Mutating a minibinder against a Dysgonomonas xanthine/uracil permease

The target is a protein annotated as a xanthine/uracil permease from Dysgonomonas sp. PF1-16, or possibly one domain of it.

Target sequence: MGINKVKDYTPVYIDVRMKEKLQTLVASLQHIVPEITPTILLSNILADHLSVNRELITRAANEGLKRSLASTFNEKDLKD

The 75-residue starting minibinder: DDISFEFAISFAAAVLRVVIRLGKKEGRSDSEIRSVLRKVVKILFEDVLKSKGSPEAKKRIEEIIKEAEELLKKQ

In silico complex, binder last:
């Protein structure tokens, strides 16, 4: 009844140092946002980041694709 | 990589905006929210400043802090 607010969530793996930072952020925030959890905080951060930075994220995805394609072609035709 | 740094900065800015939004939703004073913002800045940027202490990185971090302070005062 209120405890399972995560029915549509799935676990993901993140860097341990990032997990520790997330937990520290939750601790710092908890006295002003009493119901904060790592899941709630991360979901809000990701939603805000994706909404505000849609163009930047699209550029990064395209650059990653360009690098992958360039590496593939270089492996085929590259001479040392 | 320049794009990786841009994501880190943009991610940090998102955290600051979320802190302000959630704090105001809870009815907290600007002073209480600002106190948390200072802690968050330390948490997020301490490692960045230690490993990427370039003048450009520090300037970008200061700009994000200024934008967050302005947002806090507006609402």
């Amino acid at each position: 009844m209120g405890i399972n607010k995560v029915k549509d969530y799935t676990p993901v793996y993140i860097d341990v140092r990032m997990k520790e930072k997330l937990q520290t952020l939750v601790a710092s925030l908890q006295h002003i946002v009493p119901e904060i959890t790592p899941t709630i905080l991360l979901s809000n951060i990701l939603a805000d980041h994706l909404s505000v930075n849609r163009e930047l994220i699209t550029r990064a995805a395209n650059e990653g694709l360009k690098r992958s394609l360039a590496s593939t072609f270089n492996e085929k035709d590259l001479k040392d | 990589d320049d794009i990786s740094f841009e994501f880190a900065i943009s991610f940090a800015a998102a955290v600051l905006r979320v802190v302000i939004r959630l704090g105001k939703k809870e009815g907290r004073s600007d002073s209480e929210i600002r106190s948390v913002l200072r802690k968050v800045v330390k948490i997020l940027f301490e490692d960045v400043l230690k490993s990427k202490g370039s003048p450009e990185a520090k300037k970008r971090i200061e700009e994000i802090i200024k934008e967050a302070e302005e947002l806090l005062k507006k609402q």

The target site comprises two helical stretches, Lys21 to Ile32 and Leu41 to Glu63, and part of the loop between them. It mixes hydrophobic side chains with polar and charged ones.

Every structure and outcome here is a computed view of the interface, not a laboratory result. Each candidate is made from the best design so far and compared with it. Mutated residues belong to the binder, and their contacts belong to the target.

The first candidate is D1W/R17M/R28Q. Asp1 has no stable contact, Arg17 forms a salt bridge with target Asp48 and rests on Val52, and Arg28 hydrogen-bonds to the backbone of target Ile32. Given these mutations, the variant is expected to fall short of the starting design in binding. No reliable bound pose emerges, perhaps because two polar anchors go at once.

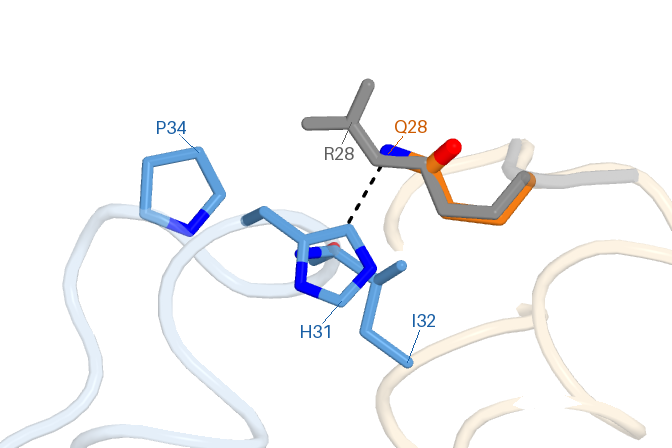
R28Q near target His31, Ile32 and Pro34, with the old side chain gray, the new one orange and target residues blue. Dashes in these pictures mark polar contacts in a single prediction; the discussion ignores those that don't recur across predictions.

S10Q/R17I changes Ser10, which hydrogen-bonds to target Asn53, along with Arg17. Predicted affinity is diminished, and the binder cannot be placed with confidence. Isoleucine has no charge to pair with target Asp48, a plausible cost, though the longer glutamine may also contribute.

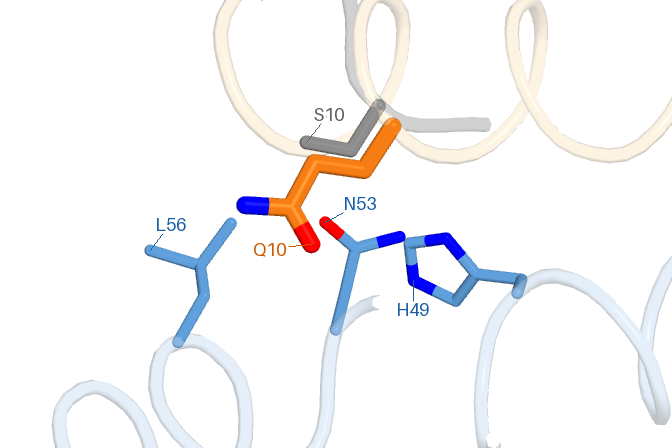
S10Q, laid onto the earlier design's pose, with target His49, Asn53 and Leu56.

In V15F/L22M/R28Y, the original Val15 lies against target Ile45, Leu22 grazes Val33, Ile36 and Asn44, and Arg28 holds Ile32. With the binder so modified, its computed affinity falls sharply. The pose is uncertain, but phenylalanine may be too bulky for position 15, and tyrosine may not replace the arginine's hydrogen bond.

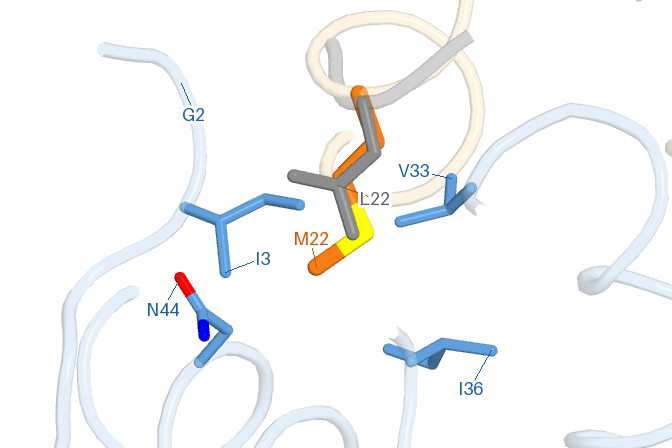
L22M with target Val33, Ile36 and Asn44.

V19M/V40M/I43H alters three hydrophobic contacts: Val19 with target Leu29, Val40 with Leu25, and Ile43 with Thr24 and Leu25. This variant is predicted to bind worse. Met19 keeps its partner and Met40 extends to target Ser28 and Leu29, while His43 only brushes Thr24 and Ser28. The wider reach of Met40 may crowd the helices, or fail to offset the packing lost at position 43.

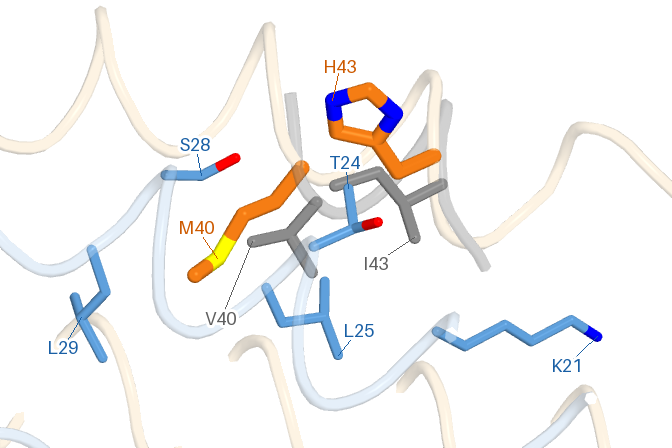
I43H and V40M facing target Thr24, Leu25, Ser28 and Leu29.

E26W/I33F/V36H lies near the target's loop. Glu26 leans on target Val33, binder Ile33 skims Ile32, and Val36 sits against Leu29 and Ile32. The variant's modelled grip is far looser than before, with no dependable pose. A polar histidine between two aliphatic target residues is one possible cause.

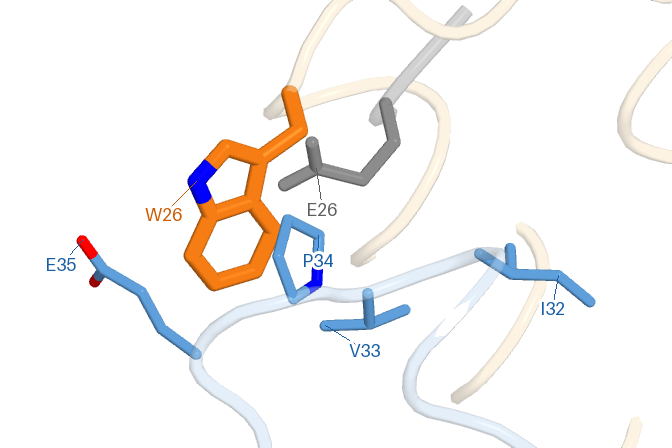
E26W beside target Ile32, Val33, Pro34 and Glu35.

F7L/G23D/E26Q spans the binder's first helix. Phe7 covers target His49, Leu56 and Ile57, Gly23 lightly meets Ile32 and Val33, and Glu26 contacts Val33. If you make these mutations, predicted binding goes down steeply. The complex is unresolved. Aspartate may put a charge against hydrophobic residues where glycine left space, but its effect cannot be separated from the others.

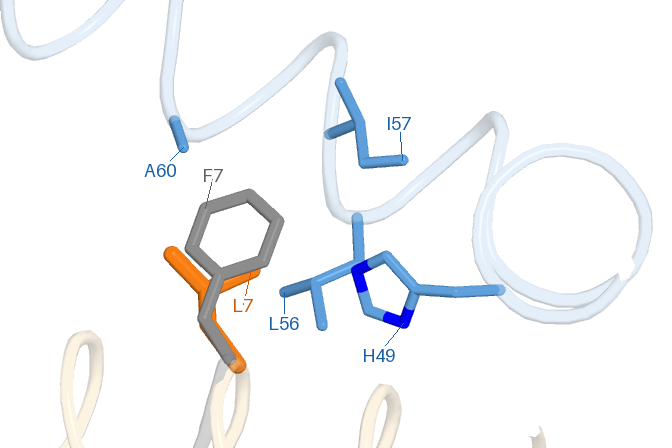
F7L, laid onto the earlier design's pose, with target His49, Leu56, Ile57 and Ala60.

V18N/I43L replaces Val18, nestled against target Asn44, Ile45 and Asp48, and Ile43, on Thr24 and Leu25. The variant is expected to bind less well than the starting design. Its contacts cannot be trusted, though asparagine would be a poorer partner for target Ile45, and leucine branches differently from isoleucine.

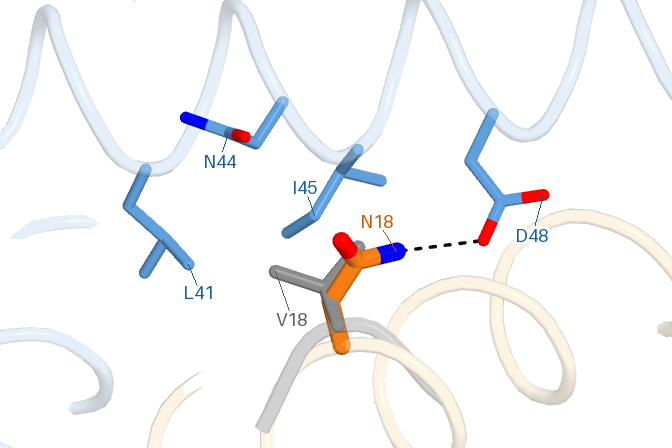
V18N among target Leu41, Asn44, Ile45 and Asp48.

R17Y/V18A/V36I changes two neighbors of target Asp48, Arg17 and Val18, plus Val36 on Leu29 and Ile32. Computed affinity is greatly diminished, and no clear binding arrangement appears. Removing the salt bridge while shrinking the adjacent valine could weaken the middle of the interface.

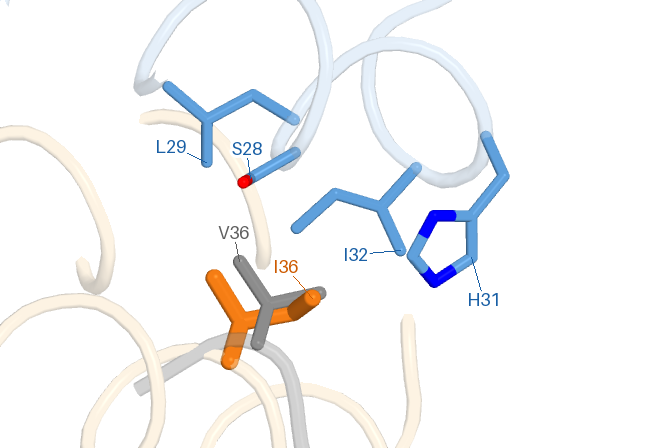
V36I with target Ser28, Leu29, His31 and Ile32.

R17M/I43M/L44R involves the Arg17 salt bridge, Ile43 on target Thr24 and Leu25, and Leu44, which just reaches Lys21 and Leu25. Through these mutations, predicted affinity falls a long way, leaving the pose in doubt. Besides the lost charge pair, Arg44 might be repelled by target Lys21.

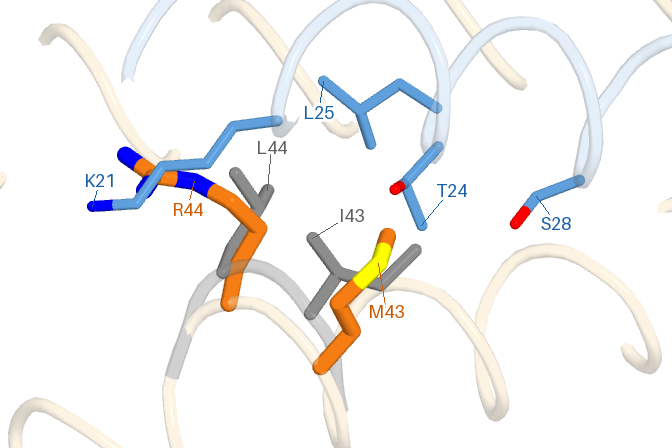
I43M and L44R near target Lys21, Thr24, Leu25 and Ser28.

R21Q/K39T replaces Arg21, hydrogen-bonded to target Asn44, and Lys39, which lies along Ser28. The variant is predicted to bind about equally, and the starting design stays. Gln21 only grazes target Asp48, as Thr39 does Ser28, which suggests that the two original contacts contribute little.

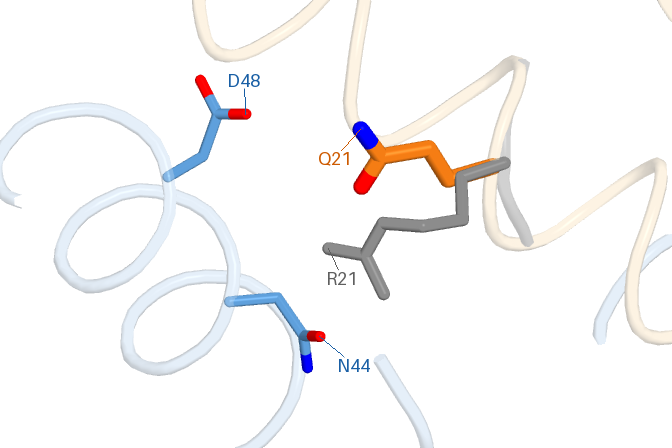
R21Q with target Asn44 and Asp48.

R17K/V40F exchanges Arg17, the partner of target Asp48, and Val40, which meets Leu25. The computed grip is looser than before, without a settled pose. Lysine keeps the positive charge, so arginine's reach and geometry may matter, phenylalanine may be too large, or both.

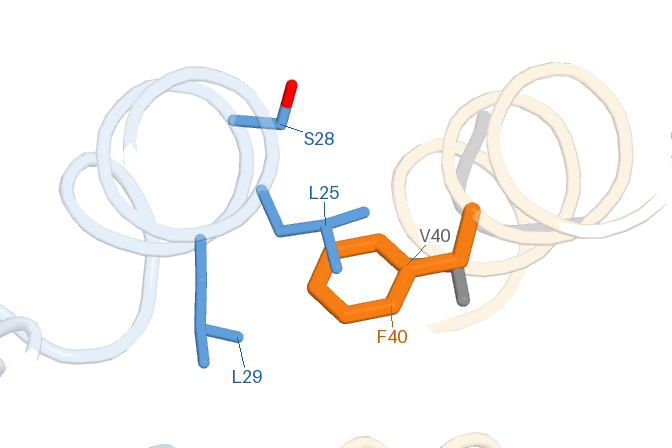
V40F opposite target Leu25, Ser28 and Leu29.

In I3L/F11L/A14S, Ile3 starts in faint contact with target Arg59 and Ala60, Phe11 against Ile45, and Ala14 against Asp48 and His49. With these mutations, predicted binding goes up, and this becomes the best design so far. Leu3 meets target Glu63 and Leu11 meets His49. Ser14 keeps alanine's contacts and adds hydrogen bonds to target Asp48 and the His49 backbone. A small hydroxyl seems well suited to that polar spot, although all three mutations may contribute.

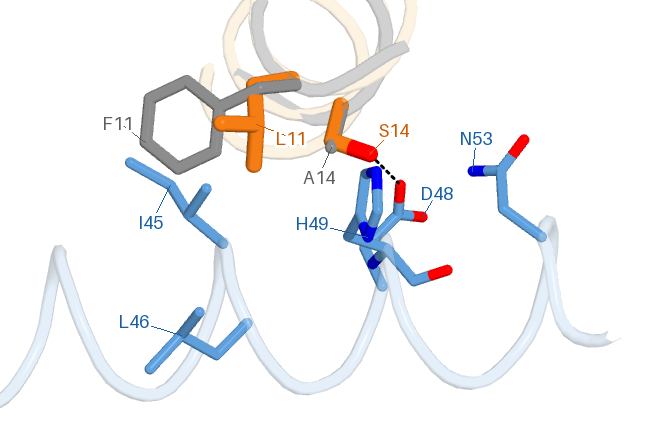
A14S and F11L with target Ile45, Asp48, His49 and Asn53.

S14K/I43Y/D47Q changes the new serine, Ile43 on target Thr24 and Leu25, and Asp47, which forms salt bridges with the target's own Arg17 and Lys21. The variant is expected to bind far less well than the best design so far. Lys14 still touches target Asp48 and His49 but makes no hydrogen bonds. Tyr43 adds contact with target Lys21, which Gln47 touches without a salt bridge, and binder Ser10 loses its hydrogen bonds to His49 and Asn53. The combined polar losses probably outweigh the added packing.

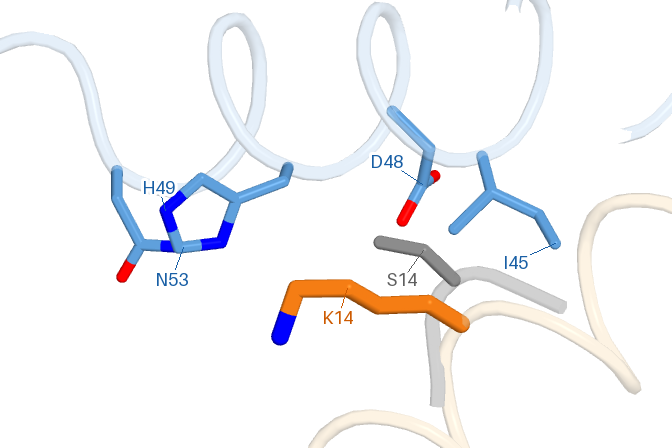
S14K with target Ile45, Asp48, His49 and Asn53.

F7W/V18W/L44V replaces Phe7, now on target His49, Leu56, Ile57 and Ala60, Val18, on Asn44 and Ile45, and binder Leu44, which has no lasting contact. Predicted affinity is much diminished, and no convincing complex forms. Two tryptophans on one helix face may be more than the site can accommodate.

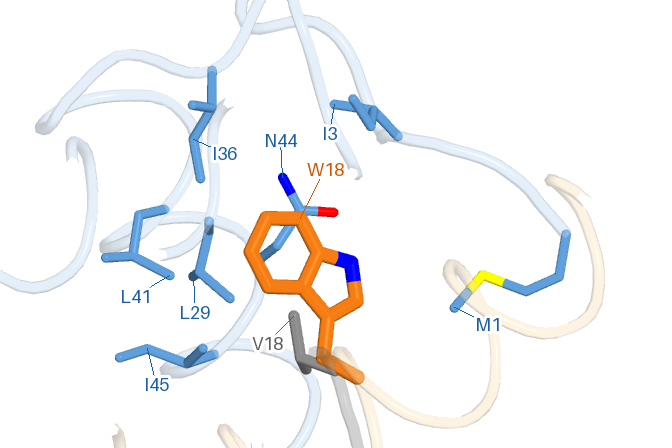
V18W amid target Leu29, Ile36, Leu41, Asn44 and Ile45.

F7L/K25E/I43V shortens Phe7 on that same patch and Ile43 on target Thr24 and Leu25, and reverses the charge of Lys25, which has no steady partner. Modelled affinity holds steady, and the mutations are not kept. Leu7 gives up target His49 but retains Leu56, Ile57 and Ala60, while Val43 keeps its partners and adds Lys21. Binder Ser10 again loses its hydrogen bonds to His49 and Asn53, so these appear dispensable.

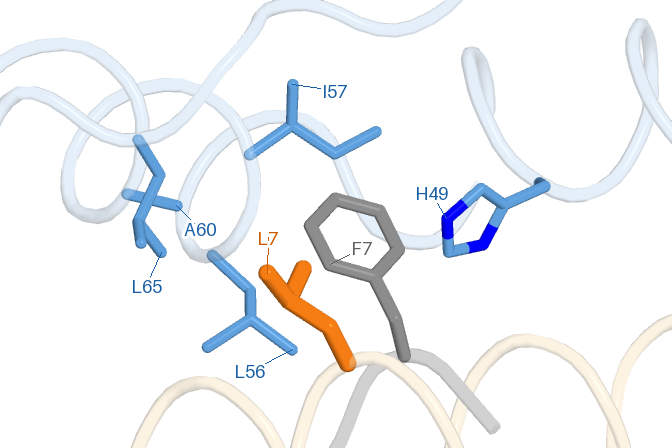
F7L with target His49, Leu56, Ile57, Ala60 and Leu65.

L3F/S14H alters Leu3, against target Glu63, and Ser14, bonded to Asp48 and His49. The variant is predicted to bind about as well as the best design so far, which stays in place. Phe3 finds no stable contact, whereas His14 hydrogen-bonds to target Asp48 and His49 and reaches Val52. Position 14 apparently can take a larger residue if hydrogen bonding survives.

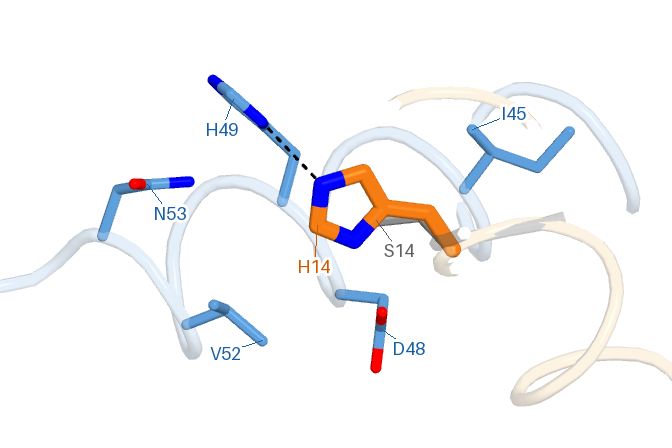
S14H with target Asp48, His49, Val52 and Asn53.

F7L/V15G/K58R changes Phe7, on the patch around target Leu56, Val15, against Leu25 and Ile45, and Lys58, which makes no regular contact from the third helix. The predicted grip is tighter than before, and all three are carried forward. Leu7 holds target Leu56, Ile57 and Ala60, and Arg58 remains unengaged. Gly15 hardly reaches target Ile45, but binder Leu11 now settles against it. Since F7L has appeared before without a gain, room made at position 15 is a plausible, though unisolated, explanation.

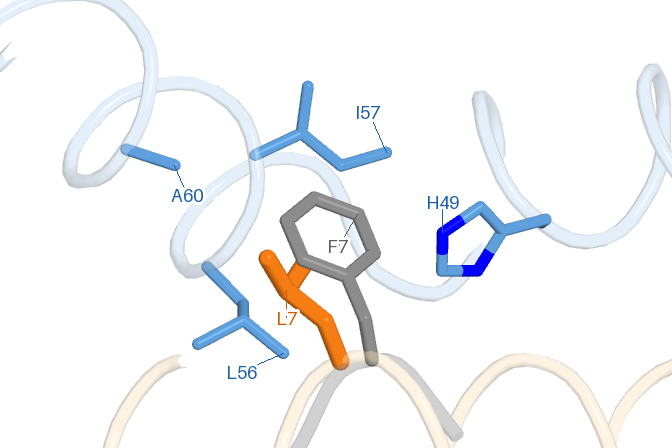
F7L against target His49, Leu56, Ile57 and Ala60.

S10A/V40A trims Ser10, which touches target Asn53 and hydrogen-bonds to it through the binder backbone, and Val40, on Leu25. If you make this pair, computed binding goes up, and both are kept. Ala10 preserves both interactions, so neither needs the hydroxyl. Ala40 only skims target Leu25 and binder Leu11 leaves Ile45, but Ser14 gains a hydrogen bond to target Asn53, Val36 reaches Ser28, and Ile43 reaches Lys21. Smaller side chains may let their neighbors seat more closely.

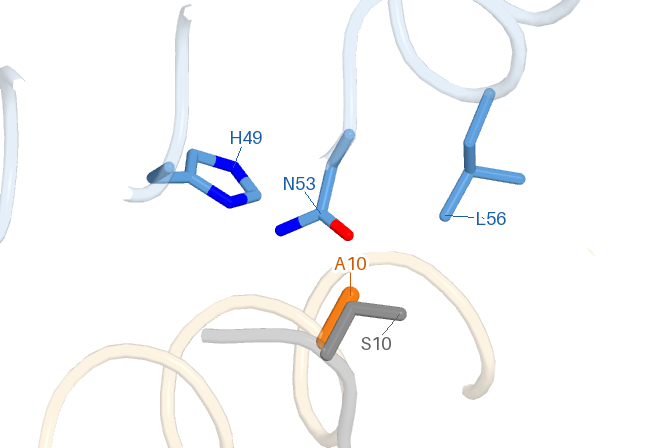
S10A with target His49, Asn53 and Leu56.

The best design overall carries I3L/F7L/S10A/F11L/A14S/V15G/V40A/K58R. It is predicted to bind far better than the starting design, with a confidently modelled interface.

Final sequence: DDLSFELAIALAASGLRVVIRLGKKEGRSDSEIRSVLRKAVKILFEDVLKSKGSPEARKRIEEIIKEAEELLKKQ

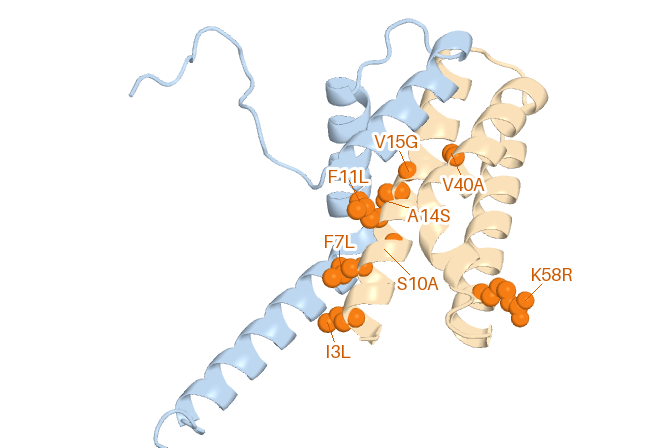
The whole final complex, with the target pale blue, the binder pale orange and side chains that differ from the start as orange spheres.

The predictions favor a first helix with a polar center flanked by aliphatic residues. At the center, binder Ser14 hydrogen-bonds to target Asp48, His49 and Asn53, while Arg17 and the seemingly replaceable Arg21 pair with Asp48. On the flanks, Leu7 covers target Leu56, Ile57 and Ala60, Leu11 meets His49, and Val18 meets Ile45. Further along, Arg28 holds the backbone of target Ile32, Val36 and Ile43 cover the strip of Leu25, Leu29 and Ile32, and Asp47 pairs with Lys21. Small residues are favored at binder positions 10, 15 and 40.

The predictions argue against replacing binder Arg17, adding bulk at 15, 18 or 40, putting polar residues at 18, 36 or 43, and giving up the hydrogen bonds at 14 along with the charge at 47. Because every candidate combines mutations, each preference is an inference. Together they suggest a target that favors a compact, close-fitting surface built around polar contacts to its Asp48.